# Fitting an antibody around a loop proline

A proline sits in a surface loop of our target, a bacterial transcriptional regulator of the helix-turn-helix (HTH) superfamily. Its rigid, nonpolar ring lies just beyond an aspartate and a glycine, with strands and helices completing the site. Our binder is an antibody Fv. Nothing here comes from an experiment: structures and binding outcomes are all computed.

Target: MSKIFCPLHLTMQIIGTKWKPLVLFHLLDGPLRSGILQKKIPEISIKMFTQTVRELERDGLIQRTVYPEVPPRVDYTLTPEGQSLDSILKSLDTWGRERFSS

Starting Fv: VH: EVQLVQSGAEVKKPGESLKISCKGSGYDSNYYWIAWVRQMPGKGLEWMGMIYMEYSLIRYSPSFQGQVTISADKSITTAYLQWSSLKASDTAMYYCARIDHQRGRQIDYWGQGTLVTVSS VL: DIVMTQTPLSSPVTLGQPASISCRSSQSLLLFFGINRLSWLQQRPGQPPRLLIYKASTRASGVPDRFSGSGAGTDFTLKISRVEAEDVGVYYCMQYWGLPLTFGGGTKVEIK

Co-folded model of the target and the binder:
Amino acid sequence: MSKIFCPLHLTMQIIGTKWKPLVLFHLLDGPLRSGILQKKIPEISIKMFTQTVRELERDGLIQRTVYPEVPPRVDYTLTPEGQSLDSILKSLDTWGRERFSS
Amino acid sequence: EVQLVQSGAEVKKPGESLKISCKGSGYDSNYYWIAWVRQMPGKGLEWMGMIYMEYSLIRYSPSFQGQVTISADKSITTAYLQWSSLKASDTAMYYCARIDHQRGRQIDYWGQGTLVTVSS
Amino acid sequence: DIVMTQTPLSSPVTLGQPASISCRSSQSLLLFFGINRLSWLQQRPGQPPRLLIYKASTRASGVPDRFSGSGAGTDFTLKISRVEAEDVGVYYCMQYWGLPLTFGGGTKVEIK
Repeated sequence: MSKIFCPLHLTMQIIGTKWKPLVLFHLLDGPLRSGILQKKIPEISIKMFTQTVRELERDGLIQRTVYPEVPPRVDYTLTPEGQSLDSILKSLDTWGRERFSS
Repeated sequence: EVQLVQSGAEVKKPGESLKISCKGSGYDSNYYWIAWVRQMPGKGLEWMGMIYMEYSLIRYSPSFQGQVTISADKSITTAYLQWSSLKASDTAMYYCARIDHQRGRQIDYWGQGTLVTVSS
Repeated sequence: DIVMTQTPLSSPVTLGQPASISCRSSQSLLLFFGINRLSWLQQRPGQPPRLLIYKASTRASGVPDRFSGSGAGTDFTLKISRVEAEDVGVYYCMQYWGLPLTFGGGTKVEIK
């Protein structure tokens, strides 16, 4: 018998950190170069950014692509599974806007 | 300078196939989508879909899914829109347009349009 | 799909007078840091559309300052402070909050 928790619990194990939803959210519109993606998330350190994108890649929500340029270019793209979070992430944005509107 | 240059006007009969093109220049295509937009005679604008050439990522409007094929050749920075079997109702002006997804998917530049006339 | 409703359908205007075009969306177009994902396009007779305004109120490069956009959420307005002959054409609002991208039905501006 598999140990099945509430599905929301399982979701939060994948995206339930401070930075993961923000990285996914900024990729909703299309692929971004790593430096540009990091700049879209104010206050994230290089260390936290690197950890965050590695974990999202490991969980199959984003794809990292390295181009053999000098210097190397690194892009991040949502996988189909990552893209499926579009409406969920936008709903969180809307809820937050309404809750904290000023 | 950003330019989107489309292939010339087409006069076709129902049932014929057609592939029209949109060649981009003056920008780095790696961070832009190319959209196709239909304008039927005397009517407004309809987004048909878009392609990100670098990865061949394609998104279709539900209204056009299965009715047209969007493709690209990134080596010549060219997007394509094609029909396998044209209908008289496909008579329209077709625009390609550039989408800057780094600024939220706004459409910032438009091609000159390709008039497609389908009549028996 | 997000429905975009424009009024009026036609706006005949005396040269030098103001014009005002309304656009309403079926849902809020706010996203991210309170950015309204709405554009205004101009289509002069016989020409492709041209970007005038994005983010509801930001003029695109090369657009004269007589064009201004305002509004937030679901209600948006494009104003031309003094209409010139070159402003004749059809104006569209477009939402880019989500896919499919959708346009208003257009407002024809013409000189009386």

Numbering runs sequentially along each chain rather than following an antibody scheme. Binder residues are labelled VH or VL, and unlabelled residues belong to the target.

At the start, VH Y52, VH Y55 and VH L57 surround the proline, P31. VH R105 and VL R37 form salt bridges with D29, while CDR-L1 lies against the helices at F25, H26, K90 and R97. Each mutant is built on the current lead, the best design so far.

## The helical face

Is the VL F33Y mutant a stronger or weaker binder than the starting design?

Prediction: Stronger. The CDR-L1 phenylalanine only grazes H26, K40 and R97. Tyrosine keeps the ring and adds a hydroxyl, and it hydrogen-bonds to the K40 backbone, which plausibly anchors a loosely placed side chain. This mutant becomes the current lead.

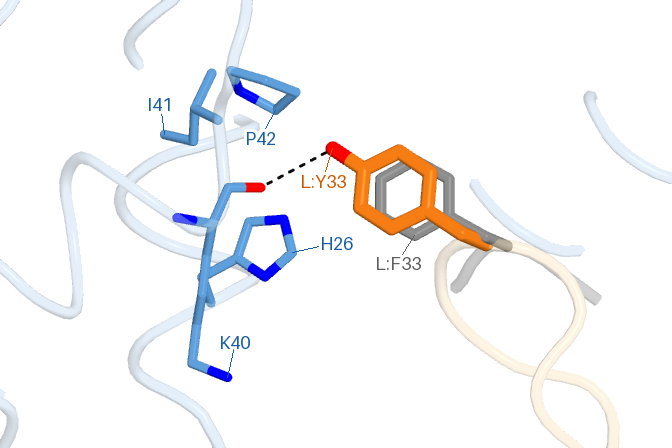
VL F33Y beside H26, K40, I41 and P42, with the old side chain gray, the new one orange and target residues blue. Throughout, dashed lines are the polar contacts of just the one model drawn; the text counts only contacts that most of the models share.

Could VL G34K with VL W97Q boost affinity for the target?

Prediction: No, binding likely drops sharply. In the lead, VL G34 brushes R97, while VL W97 in CDR-L3 rests against K90 and hydrogen-bonds to it through its own backbone. The mutant cannot be placed reliably on the target. Losing the broad indole or bringing a positive charge near R97 could each be responsible.

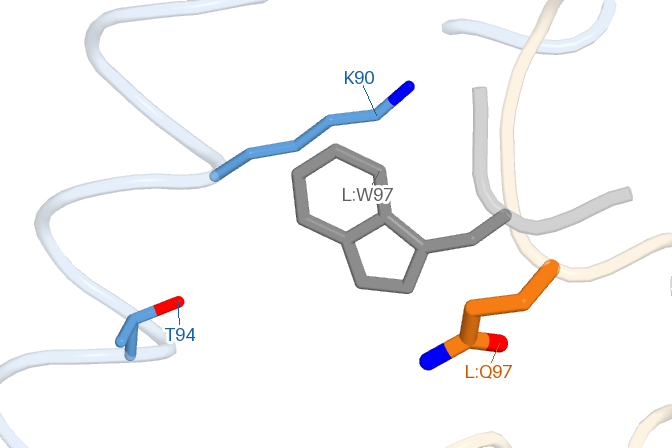
VL W97Q with target K90 and T94.

## The proline loop and its flanks

What would you expect from VH L57W?

Prediction: Expect much weaker binding. This CDR-H2 leucine lies against P31, and with tryptophan no dependable complex emerges. Since it is the only mutation, the likely reading is that the space beside the proline cannot take so large a ring system.

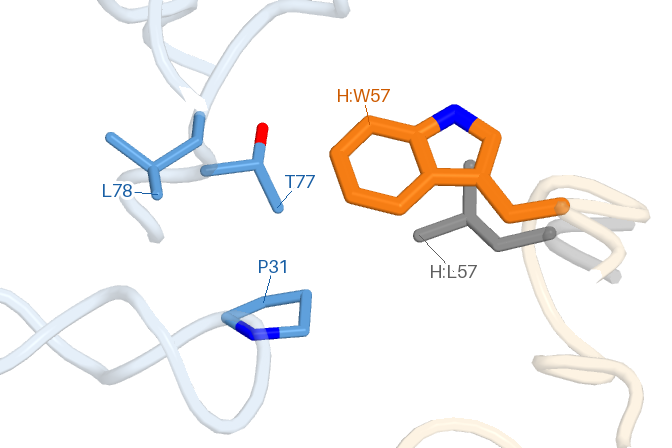
VH L57W with target P31, T77 and L78.

If VH Y31L and VL R37D are made together, would you call the result stronger or weaker?

Prediction: Far weaker. VH Y31 in CDR-H1 spreads across P31, L32, R33 and D75, hydrogen-bonding to the last, whereas leucine reaches only R33. VL R37D removes a salt bridge and puts a like charge near D29. VH R105 also loses its packing and backbone bonds at that loop. New contacts with G30, T77 and Q83 apparently fail to compensate, though the two mutations cannot be judged separately.

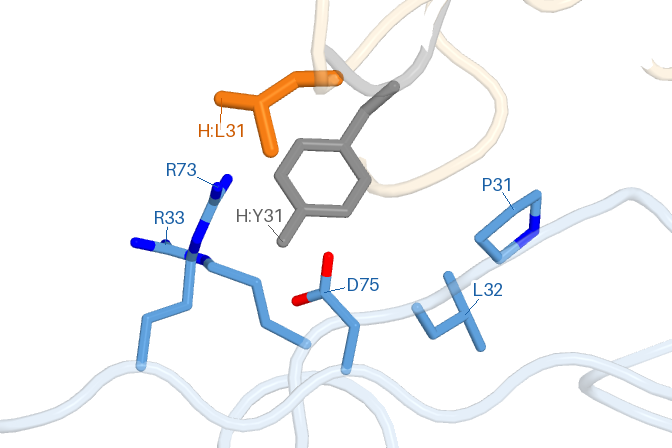
VH Y31L with target P31, L32, R33, R73 and D75.

## CDR-L1 at the helices, VH at the strands

After VH R59E and VL L31D, does the antibody attach better?

Prediction: No, it attaches far less well. VH R59 only skims Q83, but VL L31 nestles against F25 and K90. The mutant has no trustworthy bound structure. Burying aspartate against the F25 ring is a plausible penalty, although the VH charge reversal may contribute.

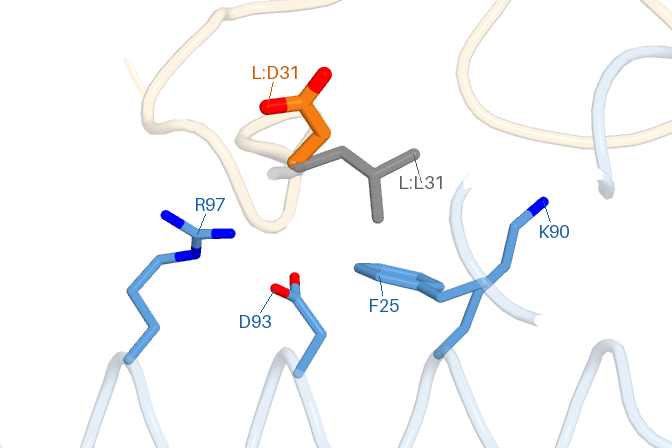
VL L31D, overlaid on the earlier design's pose, with target F25, K90, D93 and R97.

Is a mutant carrying VH N30F and VL F32S stronger or weaker than the current lead?

Prediction: Neither, about on par. The VL serine gives up packing against F25 and H26, but its backbone keeps a hydrogen bond to R97 and adds one to D93. VH position 30, previously just within reach of R73, now leans on D75. Gains and losses may cancel, and neither mutation is kept.

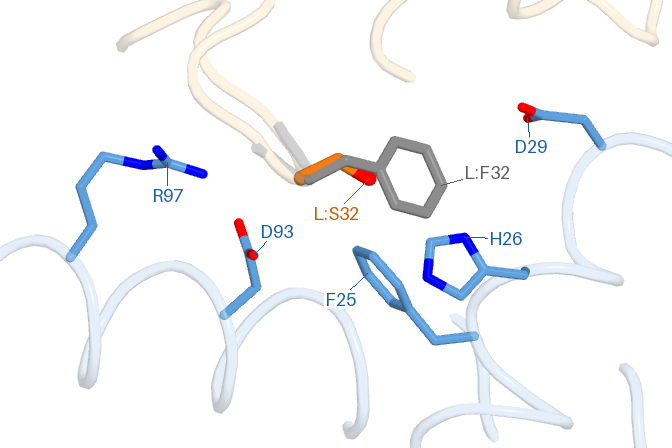
VL F32S with target F25, H26, D29, D93 and R97.

Could VH M53I, VH Y55F and VL F32I together boost affinity?

Prediction: Yes, they likely boost binding. VH F55 loses the tyrosine's hydrogen bonds to Y67 and D75, yet stays against P31 and Y67 and reaches T65. VL I32 holds F25, releases H26 and switches its backbone bond from R97 to D93. VH position 53 makes no lasting contact either way. Extra packing appears at R73, G30 and I36, suggesting a closer overall fit that cannot be credited to one mutation. All three are carried forward.

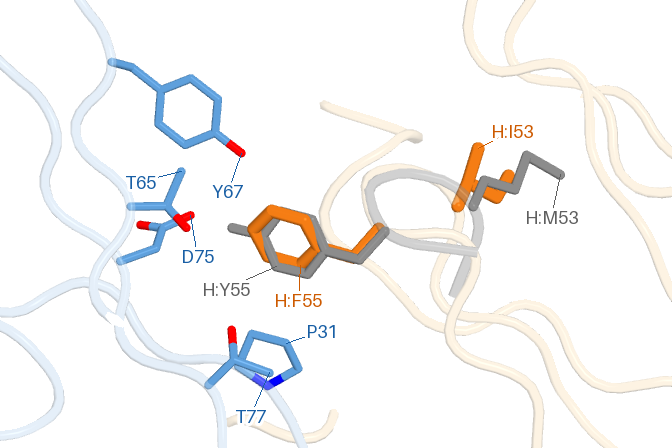
VH Y55F and VH M53I with target P31, T65, Y67, D75 and T77.

What would you expect from combining VH F55Y, VL L30W and VL R37K?

Prediction: Expect much weaker binding. In the lead, VH F55 covers P31, T65 and Y67, VL L30 contacts R97, and VL R37 pairs with D29. No convincing arrangement is found for the mutant. Earlier leads accommodate VH Y55, so suspicion falls on the tryptophan's bulk or the lysine's shorter reach.

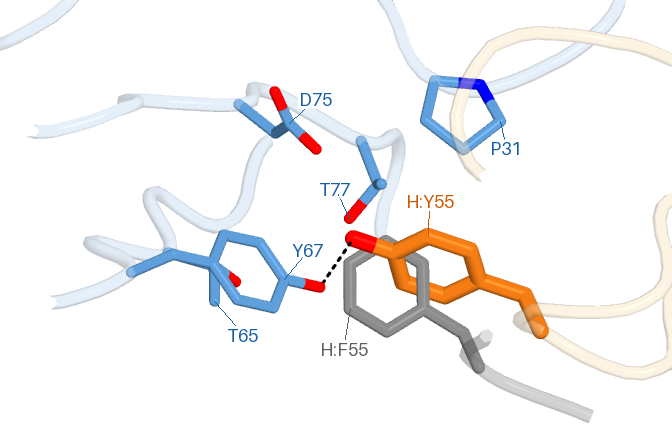
VH F55Y with target P31, T65, Y67, D75 and T77.

If VH F55Y comes with VL L30V and VL I32F instead, is the result stronger or weaker?

Prediction: Weaker. VH Y55 regains its two hydrogen bonds but leaves T65. VL F32 recovers H26 and moves its backbone bond back to R97, while VL V30 keeps the leucine's contacts with R97. Elsewhere, VL Y33 gains P42 and VH Q102 loses I36. Two mutations here are reversions, which fits a preference for VH F55 with VL I32, though the valine may also cost something.

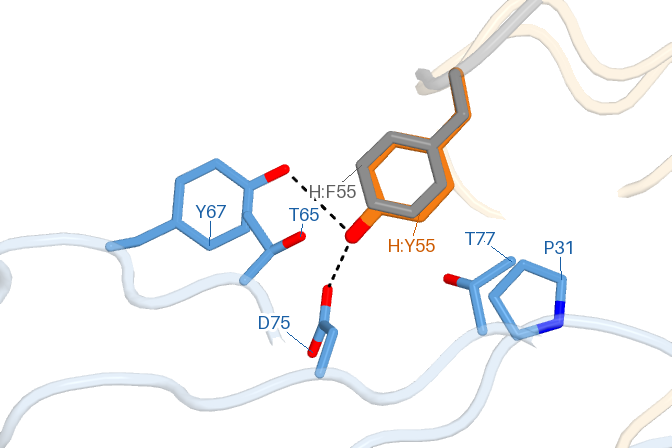
VH F55Y beside target P31, T65, Y67, D75 and T77.

After VL Y33W, does the antibody attach better?

Prediction: No, it attaches far less well. In the current lead the tyrosine lies against H26, whereas tryptophan contacts P42 instead. Tyrosine thus outdoes both a smaller and a larger aromatic, perhaps because it combines a ring that fits with a polar tip.

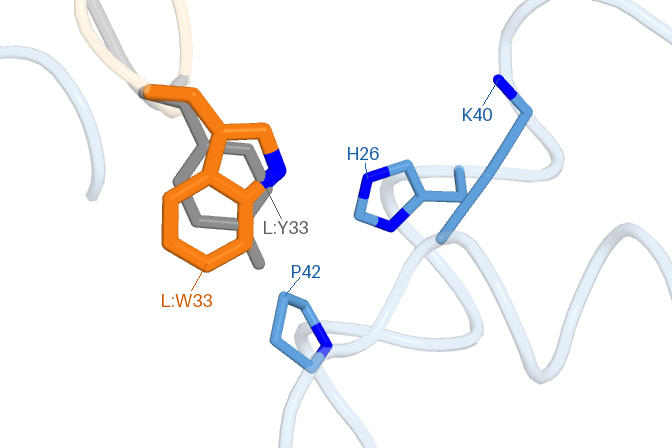
VL Y33W with target H26, K40 and P42.

Is the mutant with VH F55K, VL L31I and VL I32F a stronger or weaker binder?

Prediction: Much weaker. These mutations alter the ring covering P31, T65 and Y67 and both side chains touching F25, and the resulting binding mode is uncertain. VL F32 is tolerated in earlier leads, so the charged lysine or the isoleucine's different branching is the likelier cause.

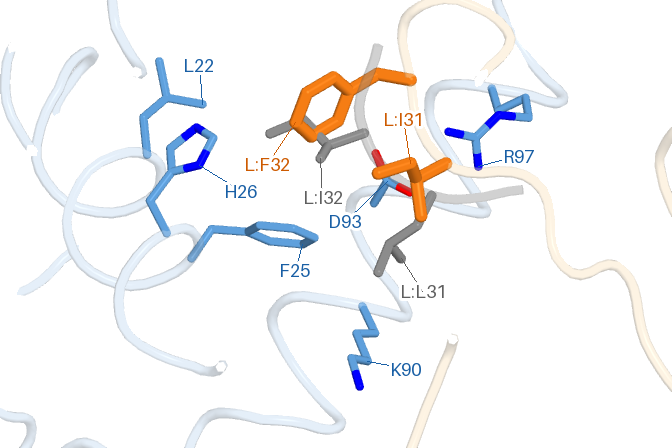
VL I32F and VL L31I, overlaid on the earlier design's pose, with target L22, F25, H26, K90, D93 and R97.

## Around the loop aspartate

Could VH D28E, VH W33R and VH E54V boost affinity?

Prediction: No, they likely reduce binding greatly. VH D28 hardly reaches R73, but VH W33 covers G30 and hydrogen-bonds to the D29 backbone, and VH E54 bonds to Y67. The mutant yields no reliable structure to inspect. Disrupting those last two anchors is a reasonable explanation.

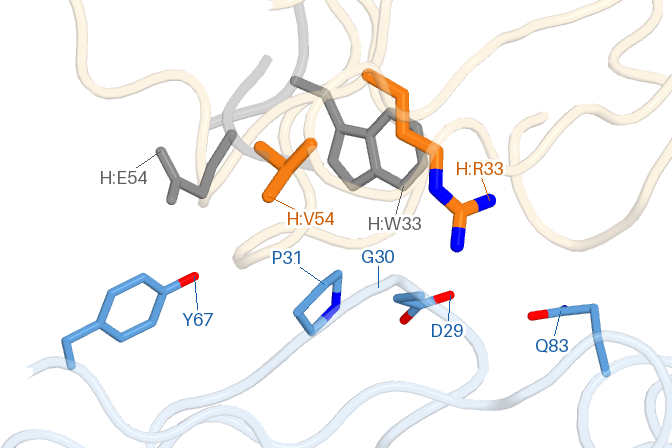
VH W33R and VH E54V with target D29, G30, P31, Y67 and Q83.

What would you expect from VH S29V plus VH R105P?

Prediction: Expect stronger binding, probably. The CDR-H3 arginine surrenders its salt bridge with D29 and its bonds to the L28 and D29 backbone, leaving proline simply resting on D29. VH position 29 has no consistent contact before or after, and VH Q102 gains packing against L32. These contacts do not readily explain the gain. Proline may stiffen its loop, or valine may steady CDR-H1. Both join the current lead.

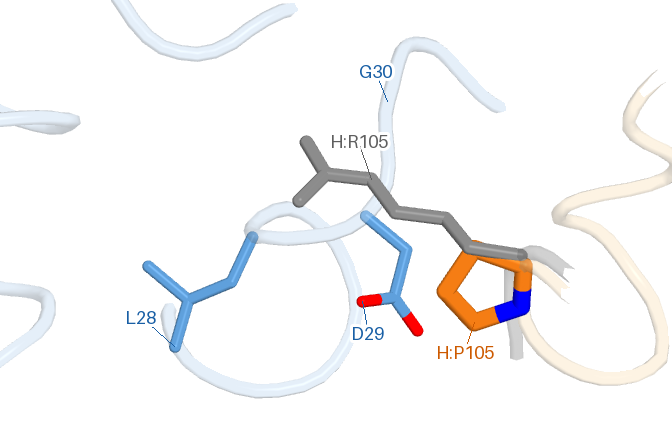
VH R105P with target L28, D29 and G30.

## The aromatic patches at Y67 and F25

If VH F55V is made, would you call the result stronger or weaker?

Prediction: Far weaker. The phenylalanine now spans P31, T65, Y67 and D75, while valine only grazes Y67. VH R59 picks up contacts with Q83, but bridging loop and strands appears to need the reach of a ring.

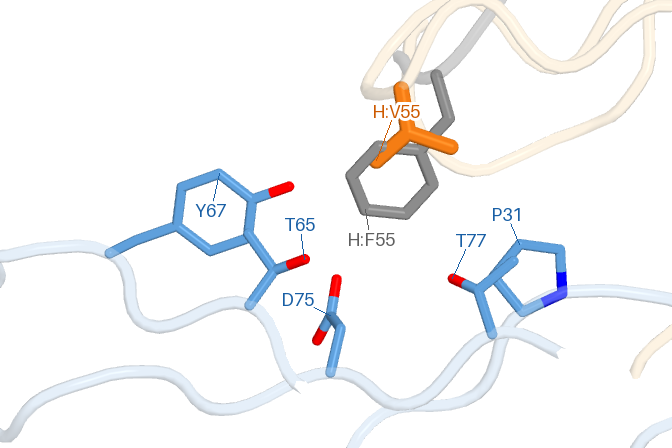
VH F55V with target P31, T65, Y67, D75 and T77.

After VL L31F, does the antibody attach better?

Prediction: No, it attaches less well. Phenylalanine keeps the leucine's contact with F25 but loses K90. Two backbone hydrogen bonds also vanish, from VL I32 to D93 and from VL W97 to K90, suggesting that the larger side chain nudges VL off the helix.

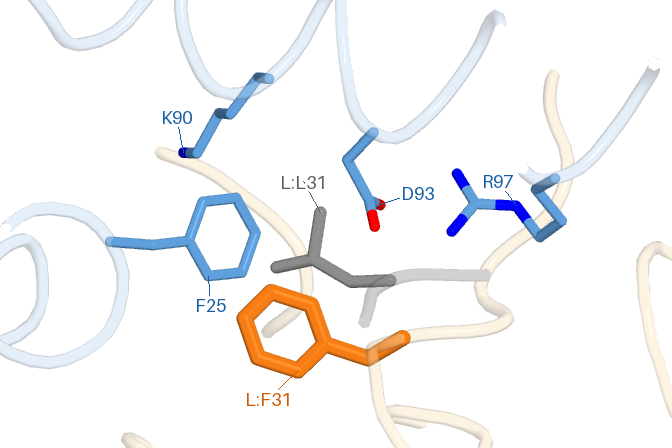
VL L31F with target F25, K90, D93 and R97.

## What this target wants

The best design carries VH S29V, VH M53I, VH Y55F, VH R105P, VL F32I and VL F33Y. It is predicted to bind far better than the start, with a confidently modelled interface.

Final Fv: VH: EVQLVQSGAEVKKPGESLKISCKGSGYDVNYYWIAWVRQMPGKGLEWMGMIYIEFSLIRYSPSFQGQVTISADKSITTAYLQWSSLKASDTAMYYCARIDHQRGPQIDYWGQGTLVTVSS VL: DIVMTQTPLSSPVTLGQPASISCRSSQSLLLIYGINRLSWLQQRPGQPPRLLIYKASTRASGVPDRFSGSGAGTDFTLKISRVEAEDVGVYYCMQYWGLPLTFGGGTKVEIK

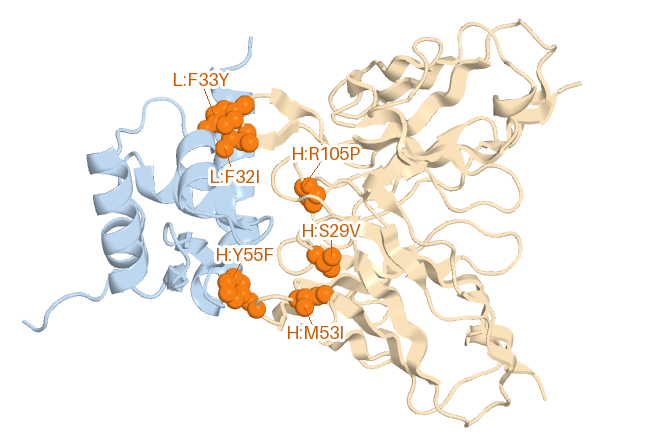
The whole final complex, with the target pale blue, the binder pale orange and side chains that differ from the start as orange spheres.

Around P31 and the strands, the predictions favor an aromatic ring at VH 55, phenylalanine in the best design, beside a modest leucine at VH 57. At the helices they favor leucine at VL 31, against F25 and K90, and tyrosine at VL 33, which in the final model hydrogen-bonds to H26 and the K40 backbone. VL 32 seems more forgiving, perhaps because it bonds through its backbone.

Combined mutations give less direct support for keeping the aromatics VH Y31, VH W33 and VL W97, the hydrogen-bonding VH E54, and the salt bridge from VL R37 to D29. The second arginine at D29, VH R105, can give way to proline, at least alongside VH S29V.

The predictions disfavor extra bulk at VH 57 or VL 31, tryptophan at VL 33, a small side chain at VH 55 and, more tentatively, charges on the nonpolar patches. Overall, they appear to reward a snug fit more than additional polar bonds.